Side-chain edits to a minibinder against an actinomycete immunity protein

How can a small helical protein grip a surface crowded with acidic side chains, yet interrupted by an arginine and by patches of aliphatic and aromatic residues? This was the problem posed by a site on immunity protein 8 of a polymorphic toxin system from Actinomycetes. All structures and effects on binding described here were computed, not measured.

Target sequence: MINGGRAALKSLDLDPDPSTLPGDPSEFALIARMIVGPPDSPGEESFDVTVCSPEWLAKTCREVGGIYNARHHVVVRVEDFDVRKLRAWLAARVNEVEADTWSEIGERLGRVGYWEFEDYRT

Starting binder, 67 residues: MISLRDLARHFLRQFYRDARQRLRIHGYDFDPDDPPSDVIYAYFRLLPKEADRFLDRYERKIERFLQ

Co-folded model of the target and the binder:
């Protein structure tokens, strides 16, 4: 039995569904919600990543006045976007995290995605 | 000590953050000065499935807190 605080990606939800994107989007973005938990129990915590093209990021930065905080963004070229590759890449980021407590795991994964408990008690 | 009030306030902030982020991704942008209520109303009206999914998850968190 493993009680050492290893993280496992339980599910990944993409919104919008990539299949609904325009056939030739030079600018795209979606939210990938990772549900993470111990390998031997249900996932309980969410970490959100904004997956976007460089063009979407540049446009968004202009729209908000020239400075945009891209914390928890992952940039993918439109021509290289592949749901299976993205899922595997995110799972690897999760699987490499191991810590003594779940709180520590959450803080480390919060460097990858927006943790639902970020800033819970400041 | 964590209280139910603190947990509820935290998830209300997270709901508002989730609303703004998903609305932006779906092409609905709001000024920083727009009232939070306008954003939340738009979330339920324009992306009801995503709003409901958030609320379902929040409800489960509350239930687990009460056990």
């Amino acid at each position: 039995m493993i009680n050492g605080g290893r993280a496992a990606l339980k599910s990944l939800d993409l919104d919008p569904d990539p299949s609904t994107l325009p056939g030739d989007p030079s600018e795209f973005a979606l939210i990938a919600r990772m549900i993470v938990g111990p390998p031997d129990s249900p996932g309980e915590e969410s970490f959100d990543v904004t997956v976007c093209s460089p063009e979407w990021l540049a446009k968004t930065c202009r729209e908000v006045g020239g400075i945009y905080n891209a914390r928890h963004h992952v940039v993918v070229r439109v021509e290289d976007f592949d749901v299976r590759k993205l899922r595997a890449w995110l799972a690897a980021r999760v699987n490499e995290v191991e810590a003594d407590t779940w709180s520590e795991i959450g803080e480390r994964l919060g460097r990858v995605g927006y943790w639902e408990f970020e800033d819970y008690r400041t | 000590m964590i209280s139910l009030r603190d947990l509820a306030r935290h998830f209300l902030r997270q709901f508002y953050r989730d609303a703004r982020q998903r609305l932006r991704i779906h092409g609905y942008d709001f000024d920083p000065d727009d009232p939070p209520s306008d954003v939340i109303y738009a979330y339920f009206r324009l992306l009801p499935k995503e709003a409901d999914r958030f609320l379902d998850r929040y409800e489960r968190k509350i239930e687990r807190f009460l056990q």

Each mutant was made from the baseline, the best design up to that point, and compared with it. Edits always refer to binder residues.

1. R17M and H26S altered two residues in the binder's first helix. Arg17 had rested against target Tyr114, while His26 had hydrogen-bonded to target Asp15 and touched Pro16. The mutant ranked lower and was set aside. It could not be placed reliably on the target, so its contacts were unknown and neither edit could be singled out.

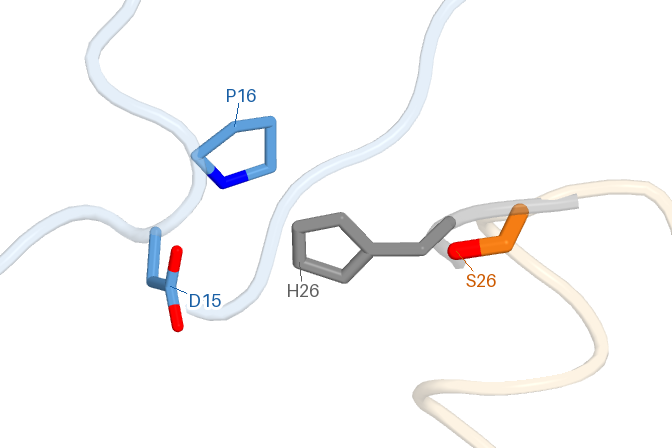
H26S beside target Asp15 and Pro16, with the old side chain in gray, the new one in orange and target residues in blue. In every panel, a dashed line is a polar contact in that particular model; the discussion ignores those that don't recur across predictions.

2. E50Q changed a glutamate in the third helix that had pressed against the target's Asp15. The edit was predicted to stabilize the complex, and this mutant became the baseline. Gln50 stayed against Asp15 and now hydrogen-bonded to it. An amide is about the size of a carboxylate but can donate hydrogen bonds, so the swap probably turned a repulsion into an attraction.

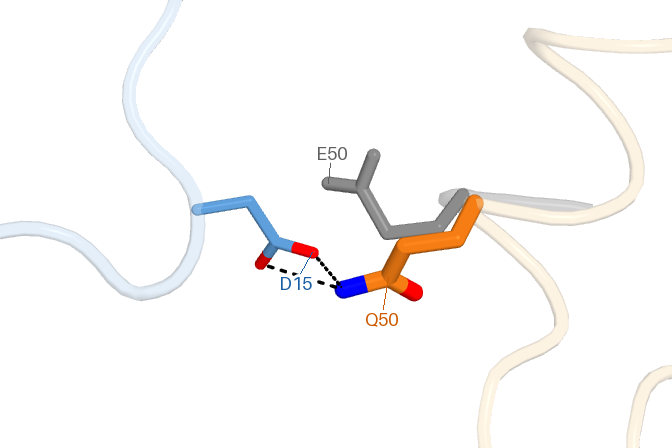
E50Q with target Asp15.

3. H10K replaced a first-helix histidine that had hydrogen-bonded to the backbone of target Glu116 and lain against Phe117 and Tyr120. The result was a predicted loss. Lys10 touched target Glu118 instead, and binder Gln14 shifted from target Tyr114 to the Glu116 backbone. Although a positive charge might seem suited to this acidic loop, a flexible lysine apparently could not reproduce the ring's fit.

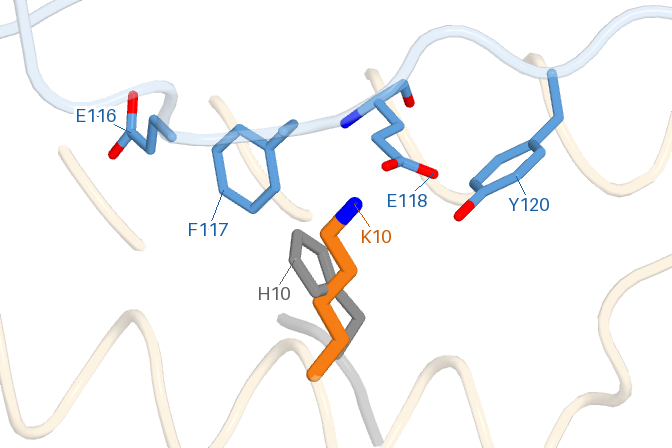
H10K among target Glu116, Phe117, Glu118 and Tyr120.

4. H10K returned alongside F11R and R22D. Binder His10 and Phe11 had both touched target Phe117, and Arg22 had formed salt bridges with target Asp15 and Asp48. The combination was predicted to be severely damaging, and no dependable binding arrangement emerged. Removing two rings and putting a carboxylate between two aspartates could each have contributed.

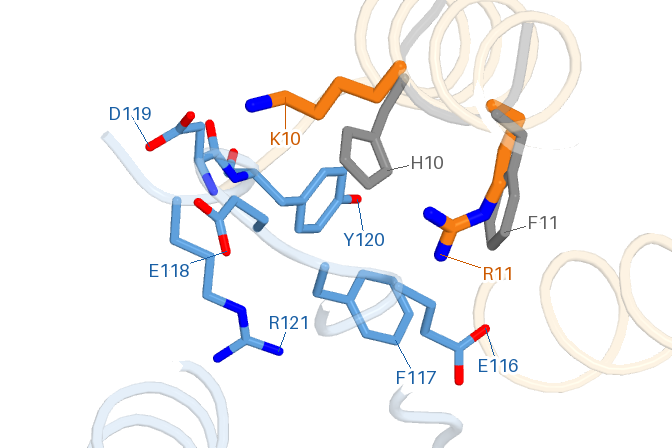
H10K and F11R, overlaid on the baseline's pose, by the target segment from Glu116 to Arg121.

5. D18N neutralized a first-helix aspartate that had paired with target Arg33 while sitting close to the like-charged Asp48. This was predicted to destabilize the complex. Asn18 hydrogen-bonded to Asp48, but the salt bridge was gone. Unlike the acid at binder position 50, this one had a positive partner, which seems to have been worth more than relief from the repulsion.

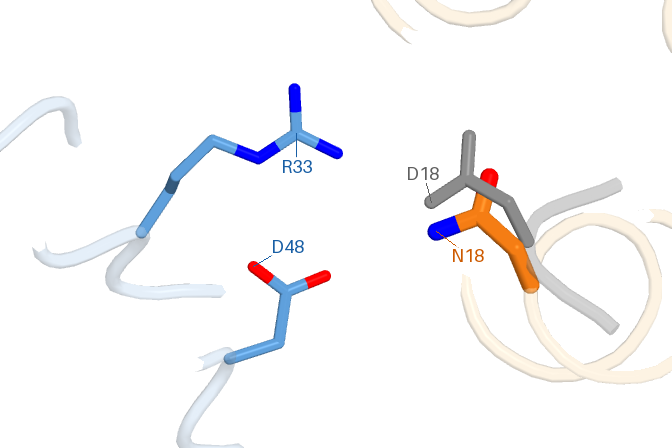
D18N with target Arg33 and Asp48.

6. R24L and H26R were made together late in the first helix, where Arg24 had only grazed target Tyr68 and His26 had hydrogen-bonded to target Asp15. The pair brought a predicted gain and was carried forward. Leu24 settled against Tyr68, and Arg26 formed a salt bridge with Asp15. A nonpolar side chain by a ring and a cation by an acid both made chemical sense, but their contributions were not separated.

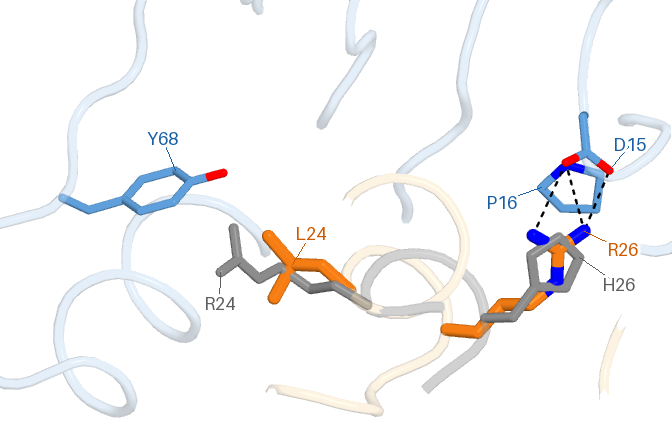
H26R and R24L near target Asp15, Pro16 and Tyr68.

7. I25V shortened a binder side chain that had nestled against target Ala29, Leu30 and Ile31. The edit was predicted to be tolerated, with no clear advantage, so Ile25 stayed. Valine reached the same residues, suggesting that the extra carbon of isoleucine added little on this nonpolar patch.

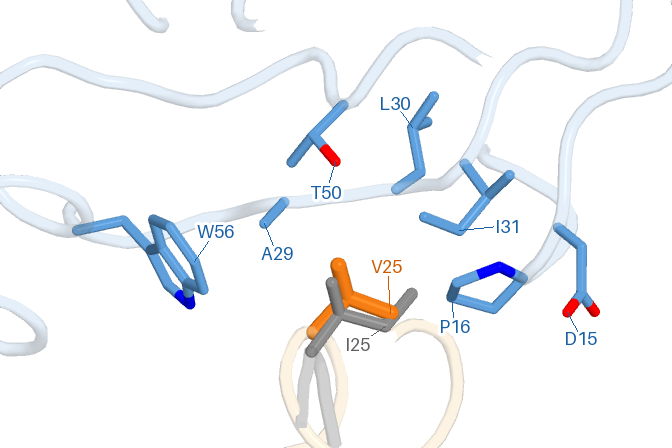
I25V by target Ala29, Leu30, Ile31 and Trp56.

8. I2R, R17H and Q21R came as a set. Ile2, in the binder's opening loop, had touched target Tyr120, Arg17 had leaned on Tyr114, and Gln21 had just brushed Ile31 and Thr50. This mutant ranked higher and became the new baseline. Arg2 and His17 kept the tyrosine contacts, while Arg21 lay against target Tyr114 and formed a salt bridge with Asp48, despite the nearby Arg33. Binder Arg22 also regained a bridge to Asp48. The added charge pairing was a plausible source of the gain, though no edit was tested alone.

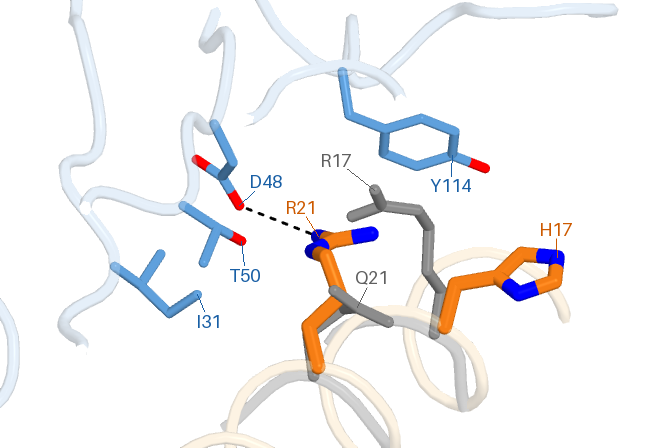
Q21R and R17H with target Ile31, Asp48, Thr50 and Tyr114.

9. R21Q, I25V and R57Y touched separate parts of the interface. Binder Arg21 had bridged to target Asp48, Ile25 had covered the patch around Leu30, and Arg57 had paired with Glu116. A large predicted loss followed, and the mutant found no convincing position on the target. Since I25V had been tolerated earlier, suspicion fell on removing the arginines, but the cause remained unresolved.

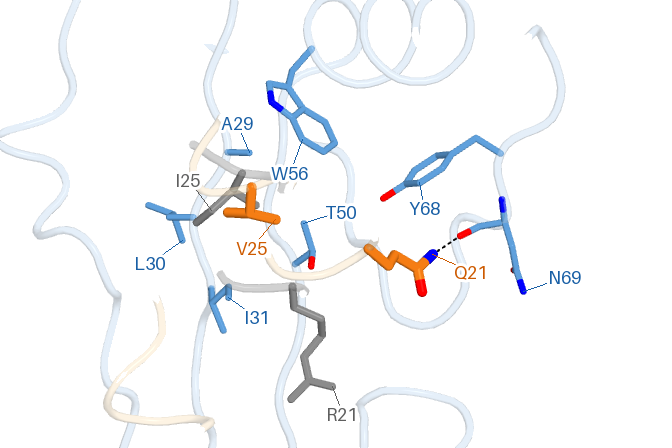
I25V and R21Q near target Ala29, Leu30, Ile31, Thr50, Trp56 and Tyr68.

10. R2L, L7F and H10Y changed three binder residues that had all touched target Tyr120. Together they were predicted to destabilize the complex strongly. Leu2 and Tyr10 preserved their predecessors' contacts, but Phe7 made no consistent contact, and binder Phe11 left target Phe117. Two bulkier rings may have crowded this corner, although blame could not be assigned to one edit.

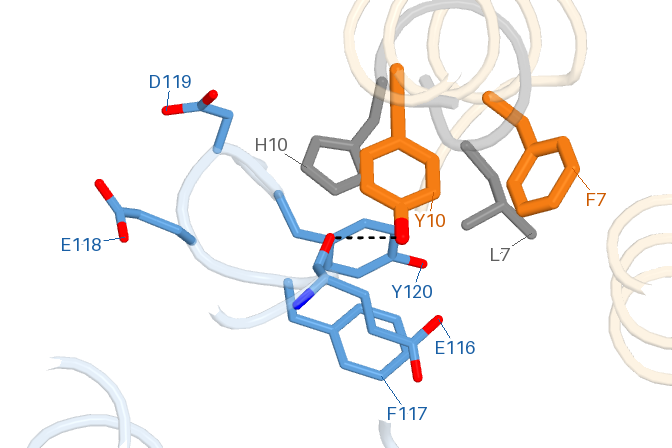
H10Y and L7F by the target segment from Glu116 to Tyr120.

11. F11Y added a hydroxyl to the binder ring that had rested on target Phe117. The ranking was essentially unchanged, and Phe11 was retained. Tyr11 hydrogen-bonded to target Glu116 instead of touching Phe117, apparently trading a nonpolar contact for a polar one of similar value.

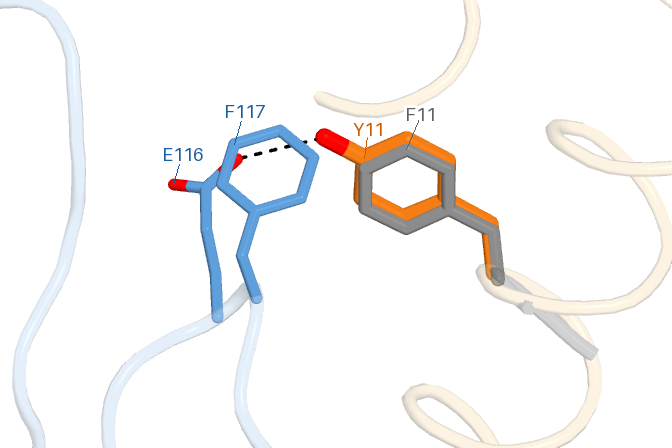
F11Y with target Glu116 and Phe117.

12. I25L moved the branch point of the side chain lying on target Ala29, Leu30 and Ile31. The mutant ranked far lower. Leu25 kept those contacts and also reached target Trp56, but binder Leu24 lost Trp56, Arg21 lost target Tyr114, and Arg22 lost its bridge to target Asp48. Isoleucine and valine both branch next to the backbone, whereas leucine branches farther out, and that shape may have nudged the helix out of place.

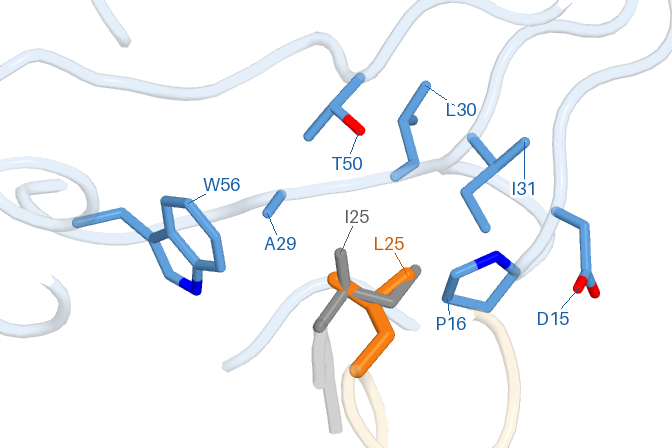
I25L by target Ala29, Leu30, Ile31 and Trp56.

13. Q14E put a charge on a first-helix residue that had touched and hydrogen-bonded to target Tyr114. The edit was predicted to be highly damaging. Glu14 kept both interactions and added contacts with target Phe117, while binder Phe11 and His17 lost their aromatic partners. The new contacts alone did not explain so large a loss, but tucking a carboxylate against an already acidic loop was probably costly.

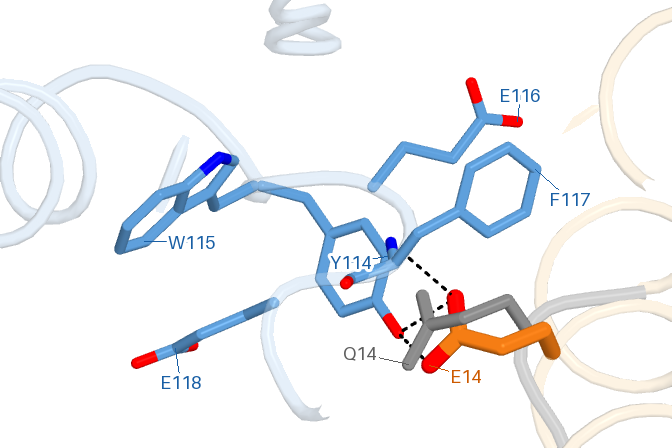
Q14E beside the target segment from Tyr114 to Glu118.

14. R9A, H17R and R57Y were combined next. Binder Arg9 had had no regular partner, His17 had touched target Tyr114, and Arg57 had bridged to Glu116 near the like-charged Arg33. The set was predicted to be neutral and was not adopted. Ala9 stayed clear of the target and Arg17 kept the Tyr114 contact. Tyr57 spread over target Ile35, Glu44 and Ser46, hydrogen-bonding to Glu116 and the Ser46 backbone, while binder Leu7 and His10 lost target Tyr120. Gains and losses may have cancelled. Tolerance of Tyr57 here also made R21Q the likelier problem in mutant 9.

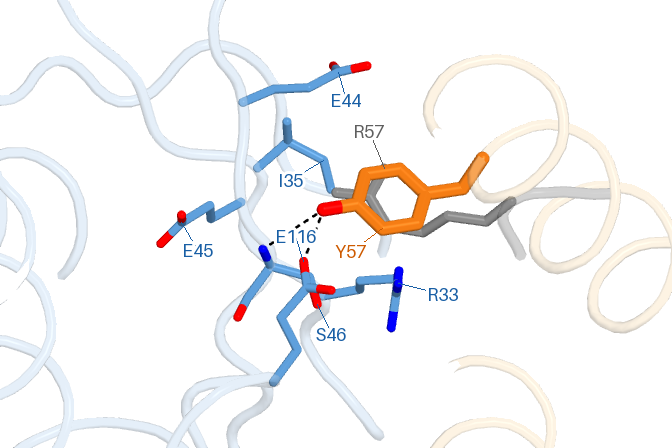
R57Y among target Arg33, Ile35, Glu44, Ser46 and Glu116.

15. L7K, R13Y and D29E affected one packed residue and two peripheral ones. Binder Leu7 had lain on target Tyr120, Arg13 had skimmed Glu118 and Asp119, and Asp29 had skimmed Glu63 and Val64. The predicted loss was large. Lys7 and Tyr13 made only glancing contacts, Glu29 made no lasting one, and binder Phe11 again left target Phe117. Weaker packing on the target's aromatic loop was a possible cause, though the edits were not separated.

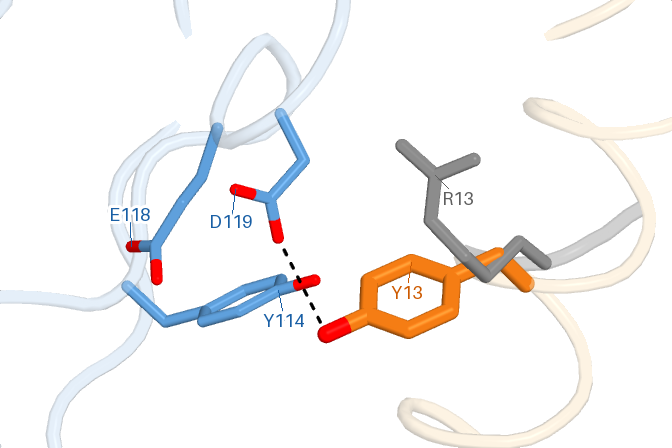
R13Y near target Tyr114, Glu118 and Asp119.

16. I25V was tried alone again, now with Arg21 in the baseline and Ile25 still on target Ala29, Leu30 and Ile31. The mutant ranked about level, so the baseline stood. Val25 held the same contacts, supporting the idea that branching mattered more here than size.

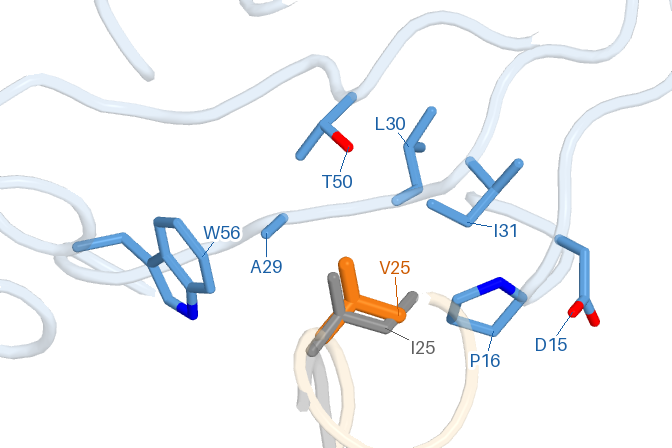
I25V with target Ala29, Leu30, Ile31 and Trp56.

The best design overall was mutant 8, which carried I2R, R17H, Q21R, R24L, H26R and E50Q. It ranked far higher than the starting binder, and its interface was predicted with confidence.

Final binder: MRSLRDLARHFLRQFYHDARRRLLIRGYDFDPDDPPSDVIYAYFRLLPKQADRFLDRYERKIERFLQ

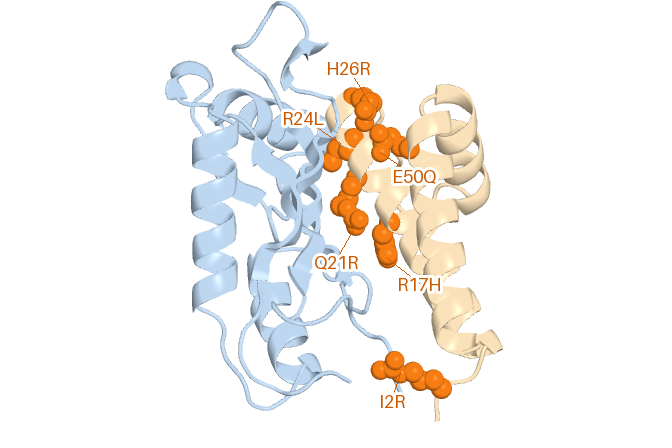
The whole final complex, with the target in pale blue, the binder in pale orange and side chains that differ from the start as orange spheres.

The predictions favored a binder whose first helix matched the target patch by patch. Target Asp15 and Asp48 suited cations and hydrogen-bond donors, supplied by binder Arg21, Arg22, Arg26 and Gln50, while target Arg33 suited an acid at binder position 18. The target's nonpolar patch around Leu30 preferred isoleucine or valine at position 25, with binder Leu24 alongside on target Trp56, Thr60 and Tyr68. The target's aromatic loop was best served by binder Leu7, His10, a ring at position 11 and a neutral Gln14. From the third helix, Arg53, Arg57 and Lys61 paired with target Asp13 and Glu116, although position 57 could accommodate tyrosine in one combination.

The predictions argued against acids at binder positions 14 and 50, neutralizing Asp18, lysine at position 10 and leucine at position 25. On this target, a well-matched charge and shape appeared to matter more than simply adding contacts.